# Reading the interface between a nanobody and GreA

The target is the bacterial transcription elongation factor GreA: MTEKTIPLTPEGRDKLLKELEELRSRRKLIAERIHHAQELGTSQTDAEYEDAKQEQGMVEGRILEIEEILRRAVIIDESKVQGAGRVVVGSRVEVEQDGQVRVFRIVGAPEADPSVGKISNESPVGRALLGKAPGDVVEVNVPKGVLKLKILKVE

The starting binder is a nanobody (VHH) of 126 residues: QVQLVESGGGSVQAGGSLRLSCAASGNTDSINLMGWFRQAPGKEREGVAALNLNWGLTYYADSVKGRFTVSLDNAKNTVYLQMNSLKPEDTALYYCAAAKTNGLVVGRPGSPNYYWGQGTQVTVSA

Co-folded model of the target and the binder:
């Protein structure tokens, strides 16, 4: 069995590529800081050297994480999303809850941002909506109880 | 009237972890959003993480994604912030916040009035 893929929108891929570029630039600056600290001294208690080494570890870790996400990425074809007729990753979904209408975009976990309506395909609500069609009703366990949603529209 | 009491702040070296707690009491039935804000000296208060209790959706600032996790112990009316891989730039006064909201909007600057805790200091040394 192969490793799990990560769905990304084209926008999500571009955002990660931008972050990766910024981190690679930061990596270079950190290396210069380490080299400069070594020219000034070799003390293990040198705060500049220790700060730079710690930042290096954090930056390298994030770079590896982004590279792994991008390597596993499957870029969502938005034309196929519109033709699916069911909720898939990438879908824009309109739901009704207690008379209030909400609109979500189902995205891969790296792109999730509920404040702009992007919910993870791996969240309880996202998982419950996947595969559903307009007219379907789903129930989701949430902190305040059971959330009952009616799907109004899928694009 | 809602009261929020934070705990768990302290000092830690970079790379370390801390877990903040926020116990909510009083008239909490109408609270639908709980979360964490932070304020570093000389900076504006910024949203860190939040949990919408009606939808089970979480929000994280970009600067903390993958490192911080917000969670709830529903029985104790207590929200937690697990902070891993801490950096010196995470040093701030962390505030628990709770709000009545009818929407899905979570943890954004300019959000509806919040109830606030007193804040708990987190200091991350290099």
């Amino acid at each position: 069995m192969t490793e799990k893929t990560i769905p990304l929108t084209p926008e999500g891929r571009d955002k990660l590529l931008k972050e990766l570029e910024e981190l690679r630039s930061r990596r270079k600056l950190i290396a210069e800081r380490i080299h400069h600290a070594q020219e000034l001294g070799t003390s293990q208690t040198d705060a500049e050297y220790e700060d730079a080494k710690q930042e290096q570890g954090m930056v390298e870790g994030r770079i590896l994480e982004i590279e792994e996400i991008l390597r596993r990425a499957v870029i969502i074809d938005e034309s196929k999303v519109q033709g699916a007729g069911r909720v898939v990753v990438g879908s824009r979904v309109e739901v009704e809850q207690d008379g209030q209408v909400r609109v979500f975009r189902i995205v891969g976990a790296p792109e999730a941002d509920p404040s702009v309506g992007k919910i993870s395909n791996e969240s309880p609500v996202g998982r419950a909506l996947l595969g559903k069609a307009p007219g379907d009703v789903v129930e989701v366990n949430v902190p305040k109880g059971v959330l009952k949603l009616k799907i109004l529209k899928v694009e | 009237q809602v009261q929020l009491v934070e705990s768990g702040g302290g000092s830690v070296q970079a790379g370390g972890s801390l877990r903040l707690s926020c116990a909510a009491s009083g008239n909490t039935d109408s609270i639908n959003l709980m979360g964490w804000f932070r304020q570093a000296p000389g900076k504006e208060r910024e949203g860190v993480a939040a949990l919408n209790l009606n939808w089970g959706l979480t929000y994280y600032a970009d600067s903390v994604k993958g490192r911080f996790t917000v969670s709830l112990d529903n029985a104790k009316n207590t929200v937690y912030l697990q902070m891993n891989s801490l950096k010196p730039e995470d040093t701030a006064l962390y505030y628990c916040a709770a709000a009545k909201t009818n929407g899905l909007v979570v943890g954004r600057p300019g959000s509806p009035n919040y109830y606030w805790g007193q804040g708990t200091q987190v200091t991350v040394s290099a």

The site on GreA is formed mainly by strands and loops. It includes a largely nonpolar patch around F104, L147 and L149, a loop carrying D113 and P114 near I119, and another loop carrying V142, P143 and K144. The nanobody meets it with its binding loops, CDR1 to CDR3, and some framework residues. Numbering is sequential along each chain and follows no antibody scheme.

All structures and binding outcomes here are computer predictions, not measurements. Each trial alters the working design, meaning the best one so far, and is compared with it.

## Trial 1: G110D

Binder G110, in CDR3, has no consistent contact with GreA. What happens when it becomes an acidic aspartate?

Prediction: The variant is a better predicted binder, and G110D joins the working design. D110 has no lasting contact either, but binder V105 now rests against target S115. Replacing a flexible glycine may shift the loop, though the contacts offer no direct explanation.

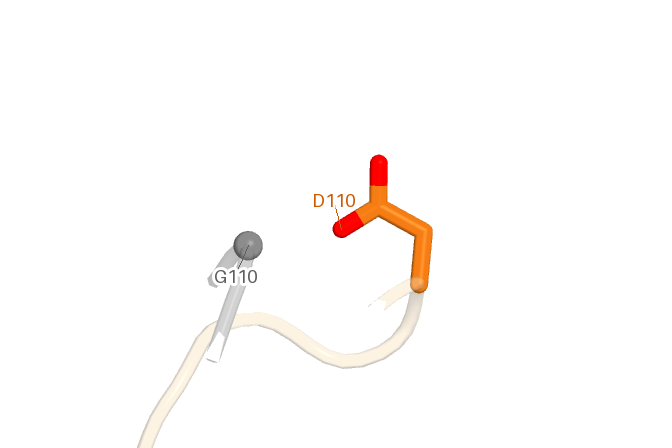
G110D, with the old binder laid onto the new pose and no target residue near enough to draw; close-ups show old side chains in gray, new ones in orange and target residues in blue. Dashes in these pictures mark polar contacts in a single prediction; the text counts only contacts that most of the models share.

## Trial 2: N54S

In CDR2, binder N54 brushes target V142, K144 and L147. How does a smaller polar residue, serine, fare?

Prediction: Predicted binding is about the same, so N54 stays. Serine brushes the same residues, while binder V105 loses its contact with target S115. Neither that contact nor the asparagine amide seems essential.

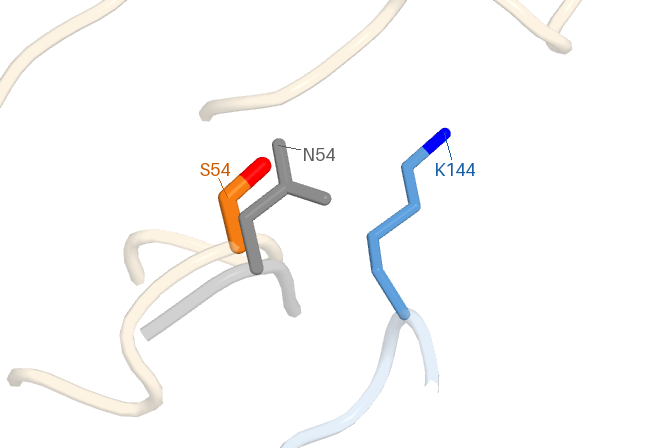
N54S beside target K144.

## Trial 3: N102G

Binder N102, in CDR3, only grazes target R102 in the working design. Does removing its side chain matter?

Prediction: The glycine variant is a comparable predicted binder and is not kept. It still grazes target R102, suggesting that the side chain adds little.

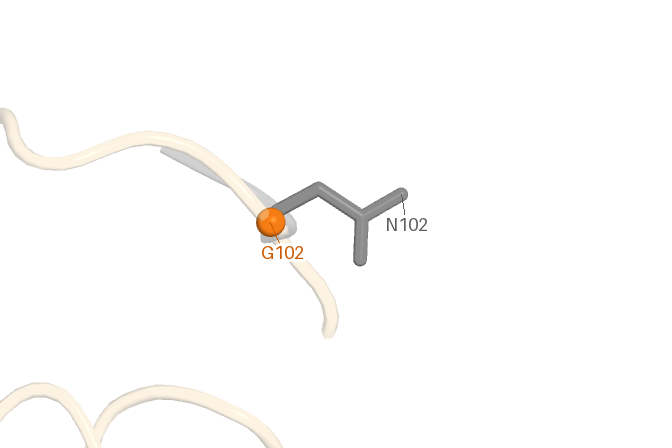
N102G, with no target residue near enough to draw.

## Trial 4: L53W

Binder L53, in CDR2, lies against target P143 and K144 and shares a backbone-to-backbone hydrogen bond with K144. What does the larger surface of tryptophan do here?

Prediction: It makes a far poorer predicted binder, and L53 stays. The variant cannot be placed reliably on GreA, so its contacts are unknown. The bulky ring may prevent the close approach that the backbones need.

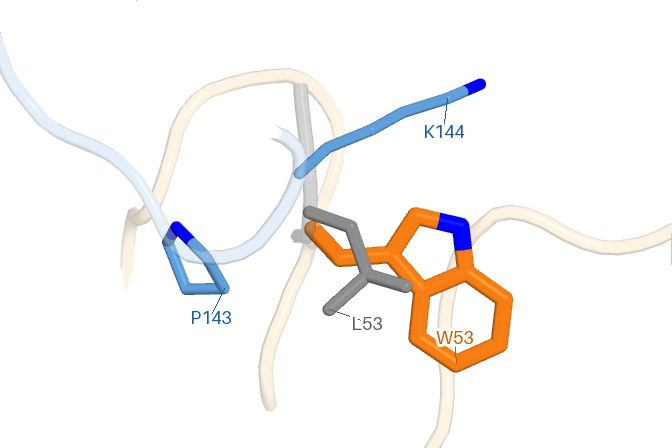
L53W with target P143 and K144.

## Trial 5: L57I

Binder L57, also in CDR2, nestles against target P114 and I119. What follows if its isomer, isoleucine, takes over?

Prediction: The result is a poorer predicted binder and is set aside. I57 keeps target P114 but meets F104 instead of I119. Both side chains are similarly nonpolar, so shape probably matters: isoleucine branches closer to the backbone.

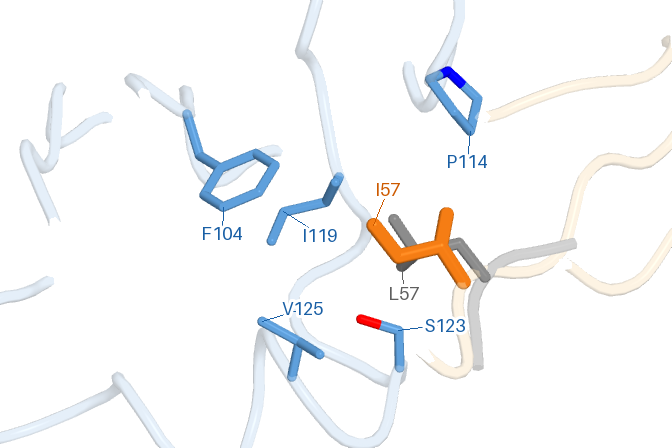
L57I among target F104, P114, I119, S123 and V125.

## Trial 6: G56D

Binder G56, in CDR2, makes only faint contact with target P124, V142 and P143. How does an aspartate suit this spot?

Prediction: G56D gives a better predicted binder and is carried forward. D56 sits against target V142 and P143. Binder N54 now presses on target K144, and a backbone hydrogen bond to that lysine passes from binder D29 to T28. The gain plausibly comes from a closer fit along this loop, since no salt bridge appears.

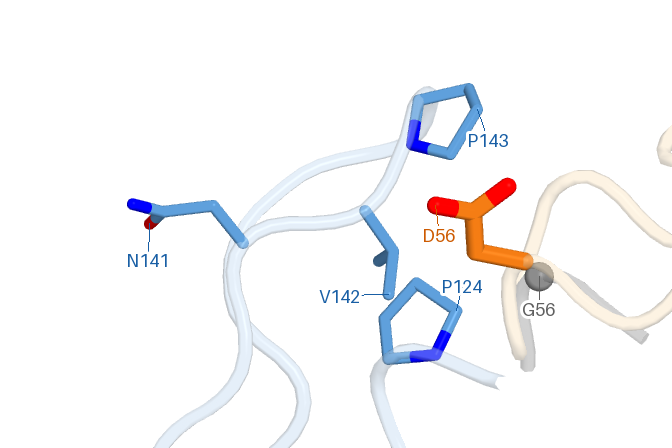
G56D with target P124, N141, V142 and P143.

## Trial 7: W55M

Binder W55, in CDR2, spreads across target Q97, R102, F104, L147 and L149. What changes with a slimmer, more flexible methionine?

Prediction: This is a far poorer predicted binder, so W55 remains. M55 reaches target R102, F104 and L147 but loses Q97 and L149. Binder N54 eases away from target K144, and the backbone bond returns from binder T28 to D29. A thin chain probably cannot cover the patch as a broad ring does.

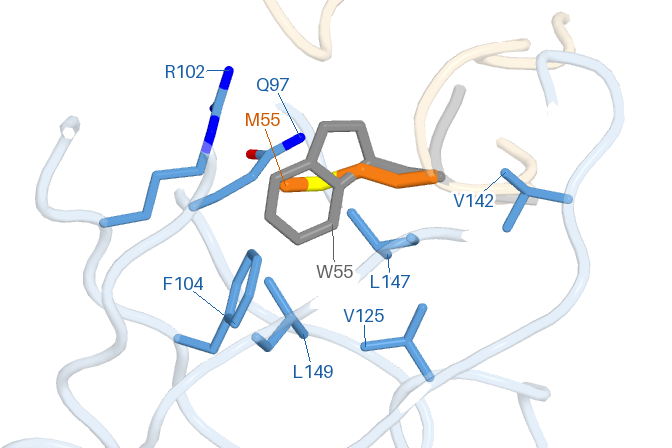
W55M among target Q97, R102, F104, V125, V142, L147 and L149.

## Trial 8: N54S, Y59H, N102Q and G107L

In CDR2, binder N54 leans on target K144, and binder Y59 skims target D113. In CDR3, the backbone of binder N102 now hydrogen-bonds to target R102, while binder G107 has no regular partner. What comes of introducing serine, histidine, glutamine and leucine, respectively, all at once?

Prediction: Together they make a better predicted binder, and all four enter the working design. H59 hydrogen-bonds to target D113 and lies against D113 and P114. S54 makes only light contacts, Q102 keeps the backbone bond, and L107 finds no steady partner. Histidine's compact polar ring plausibly suits an aspartate beside a proline, but this trial cannot assign credit to any single replacement.

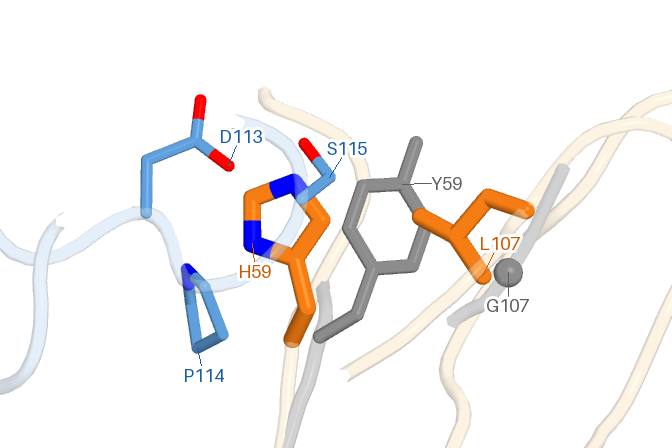
Y59H and G107L, with the old binder laid onto the new pose and target D113, P114 and S115 drawn.

## Trial 9: L53F

Binder L53 still contacts target P143 and K144, pairing its backbone with that of K144. How does phenylalanine, a smaller aromatic than tryptophan, compare with leucine?

Prediction: Phenylalanine yields a poorer predicted binder and is dropped. F53 retains target P143 and the backbone pairing but loses the packing against K144. Another backbone bond to K144 moves from binder T28 to D29. Taken with L53W, this suggests that leucine fits the loop better than a rigid ring.

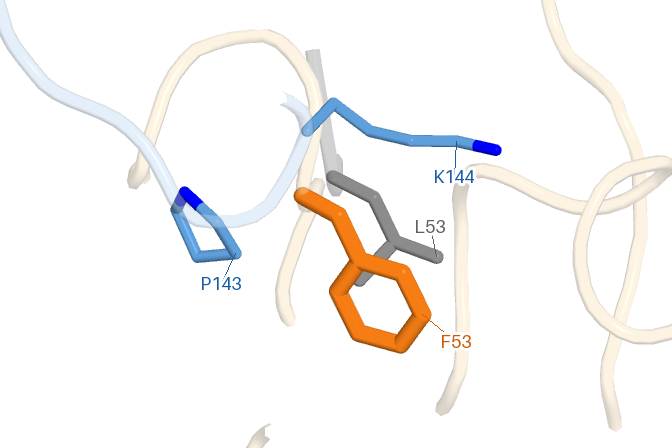
L53F beside target P143 and K144.

## Trial 10: I31Q

Binder I31, in CDR1, hydrogen-bonds through its backbone to target K144. What is the effect of a polar glutamine?

Prediction: Predicted binding hardly changes, and I31 is retained. Q31 makes the same bond, and binder D29 adds a backbone bond to that lysine. A contact made by the backbone probably leaves some freedom in the side chain.

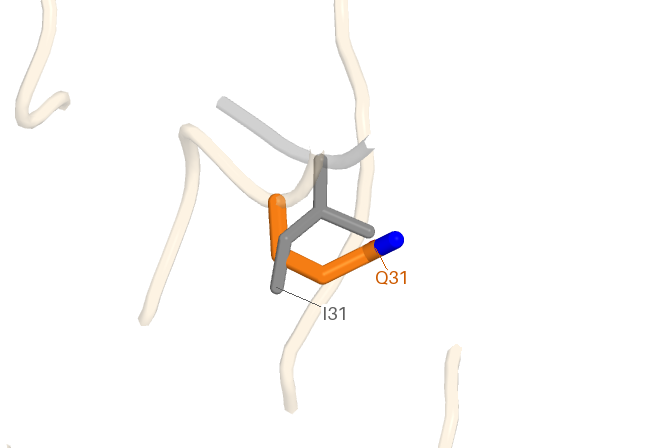
I31Q, with no target residue close enough to show.

## Trial 11: G103R

Binder G103, in CDR3, lightly touches target R102. What happens when it too becomes a positively charged arginine?

Prediction: The variant is neither a better nor a poorer predicted binder, so G103 stays. Contact with target R102 remains faint. The new side chain may have enough room to keep the like charges apart.

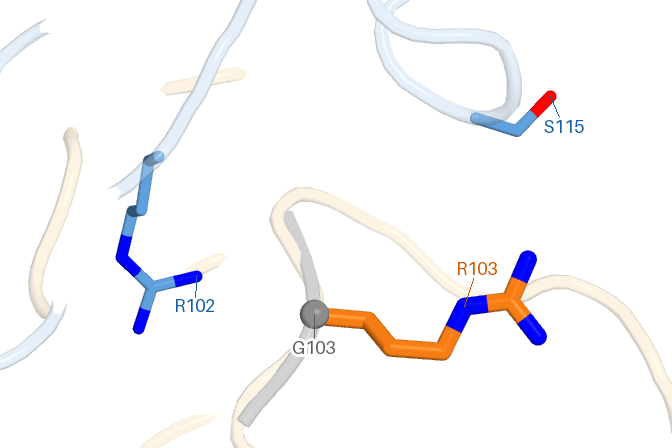
G103R with target R102 and S115.

## Trial 12: D29N, D56T, T58W and L104E

Binder D29 in CDR1 grazes target K144, and binder T58 in CDR2 grazes target P114. Binder D56 rests on target V142 and P143, while binder L104 in CDR3 rests on target P114 and I119. How does the design respond when all four are replaced?

Prediction: It becomes a far poorer predicted binder, and none of the replacements is kept. No dependable bound arrangement emerges. Placing a glutamate's charge against nonpolar residues is one possible cause, but tryptophan's bulk or the loss of either aspartate could also contribute.

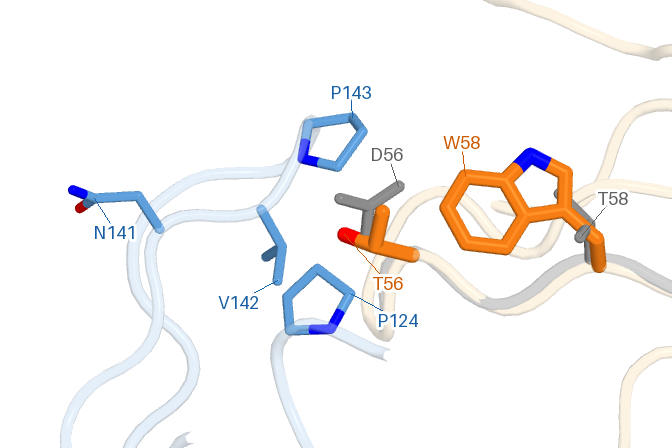
D56T and T58W, with the variant laid onto the earlier design's pose and target P124, N141, V142 and P143 drawn.

## Trial 13: L57T

Binder L57 continues to sit against target P114 and I119. What does a shorter side chain with a hydroxyl group do there?

Prediction: With threonine, the nanobody is a far poorer predicted binder, and L57 stays. Its position on GreA is too uncertain to read contacts. Threonine branches near the backbone like isoleucine and also offers less nonpolar surface, so it may fall short in both shape and chemistry.

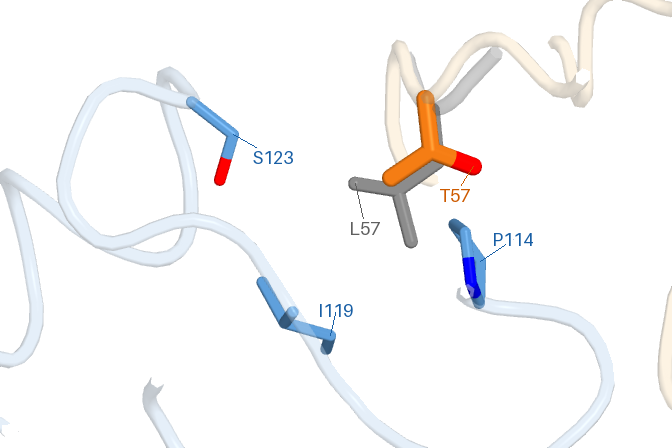
L57T, with the variant laid onto the earlier design's pose near target P114, I119 and S123.

## Trial 14: Q102N

The backbone of binder Q102 hydrogen-bonds to target R102. Does restoring the original asparagine make a difference?

Prediction: The two are similar predicted binders, and Q102 remains. Asparagine preserves the backbone bond. This agrees with the tolerance for glycine here and suggests that N102Q contributes little to the gain in trial 8.

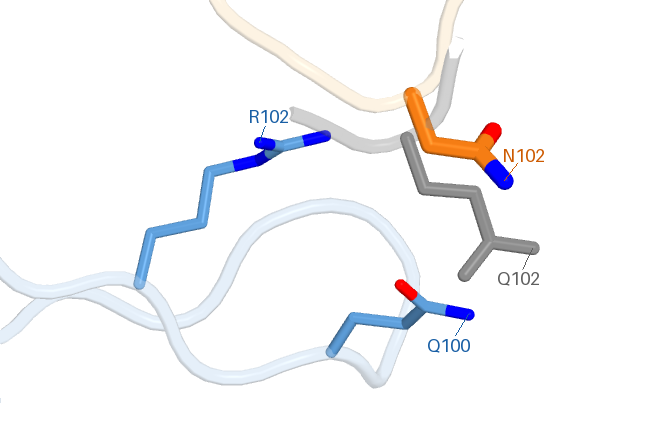
Q102N with target Q100 and R102.

## Trial 15: L104R

Binder L104 shares target P114 and I119 with binder L57. How does a long, charged arginine fare in its place?

Prediction: L104R produces a far poorer predicted binder and is discarded. R104 leaves those partners and merely brushes target S115. Binder W55 also loses a contact it has by now with target V125, although binder D56 gains one with target P124. The nonpolar patch probably offers too little compensation for burying a charge.

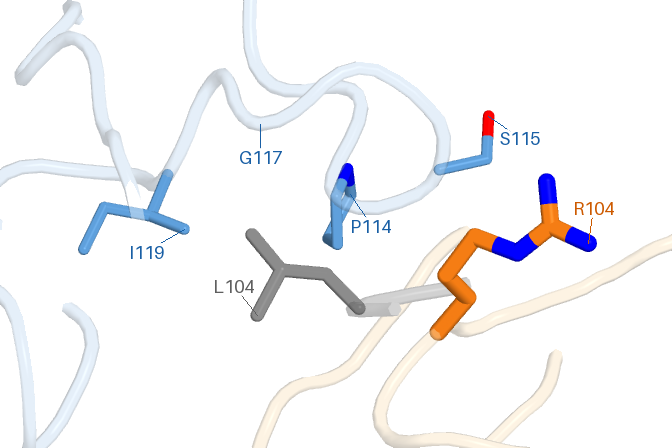
L104R among target P114, S115, G117 and I119.

## Trial 16: G103Q

Binder G103 still just reaches target R102. What does a neutral, polar glutamine bring?

Prediction: Predicted binding stays about level, and the working design keeps G103. Q103 has no persistent contact with GreA. As with arginine, the side chain seems to lie outside the main interface.

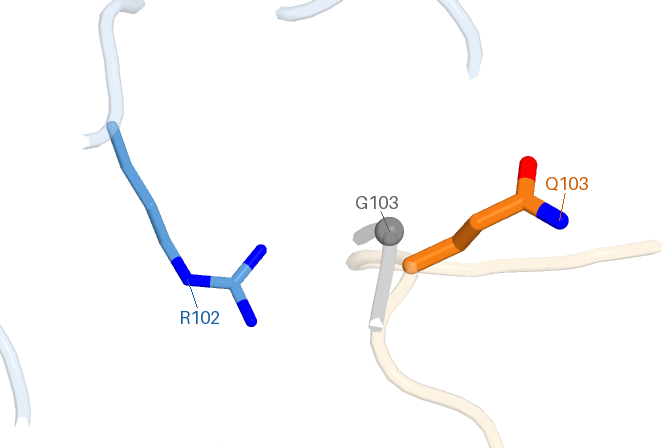
G103Q near target R102.

## The resulting design

The best design carries N54S, G56D, Y59H, N102Q, G107L and G110D: QVQLVESGGGSVQAGGSLRLSCAASGNTDSINLMGWFRQAPGKEREGVAALNLSWDLTHYADSVKGRFTVSLDNAKNTVYLQMNSLKPEDTALYYCAAAKTQGLVVLRPDSPNYYWGQGTQVTVSA

It is a far better predicted binder than the starting nanobody, and its interface is modelled with moderate confidence.

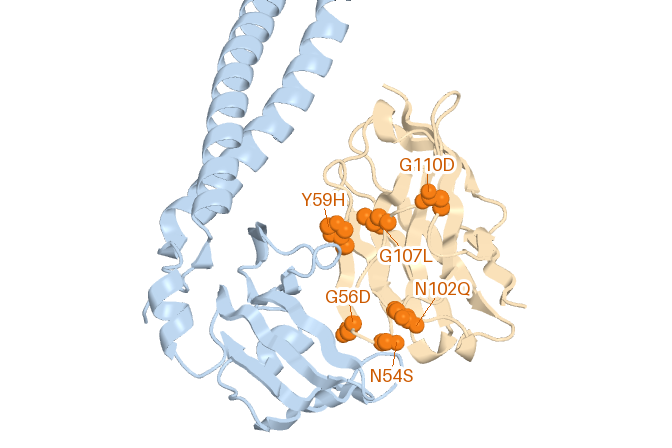
The whole final complex, with GreA in pale blue, the nanobody in pale orange and side chains that differ from the start as orange spheres.

## What the predictions favor

The predictions favor an interface centered on CDR2, with closely fitted nonpolar side chains. Binder W55 supplies a broad ring for the patch around target F104, L147 and L149. Binder L53 fits target P143 and K144 while pairing backbones with K144. Binder L57, joined by L104 from CDR3, covers target P114 and I119, and leucine is preferred over the alternatives tried at both positions.

Around this core, aspartate is favored over glycine at binder position 56, beside target V142 and P143, and at position 110, where the effect appears indirect. Binder H59 offers a polar partner to target D113, though its benefit is never tested alone. Binder positions 31, 54, 102 and 103 tolerate the replacements tried. In the final model, binder framework residues L72 and N74 meet target P143, and binder A14 and K87 reach target Q54 and M58, respectively, but their importance is untested.

For this target, the predictions argue against aromatic bulk at binder position 53, a slimmer side chain at 55, branching near the backbone at 57, and charge at 104, where the evidence is clearest for arginine.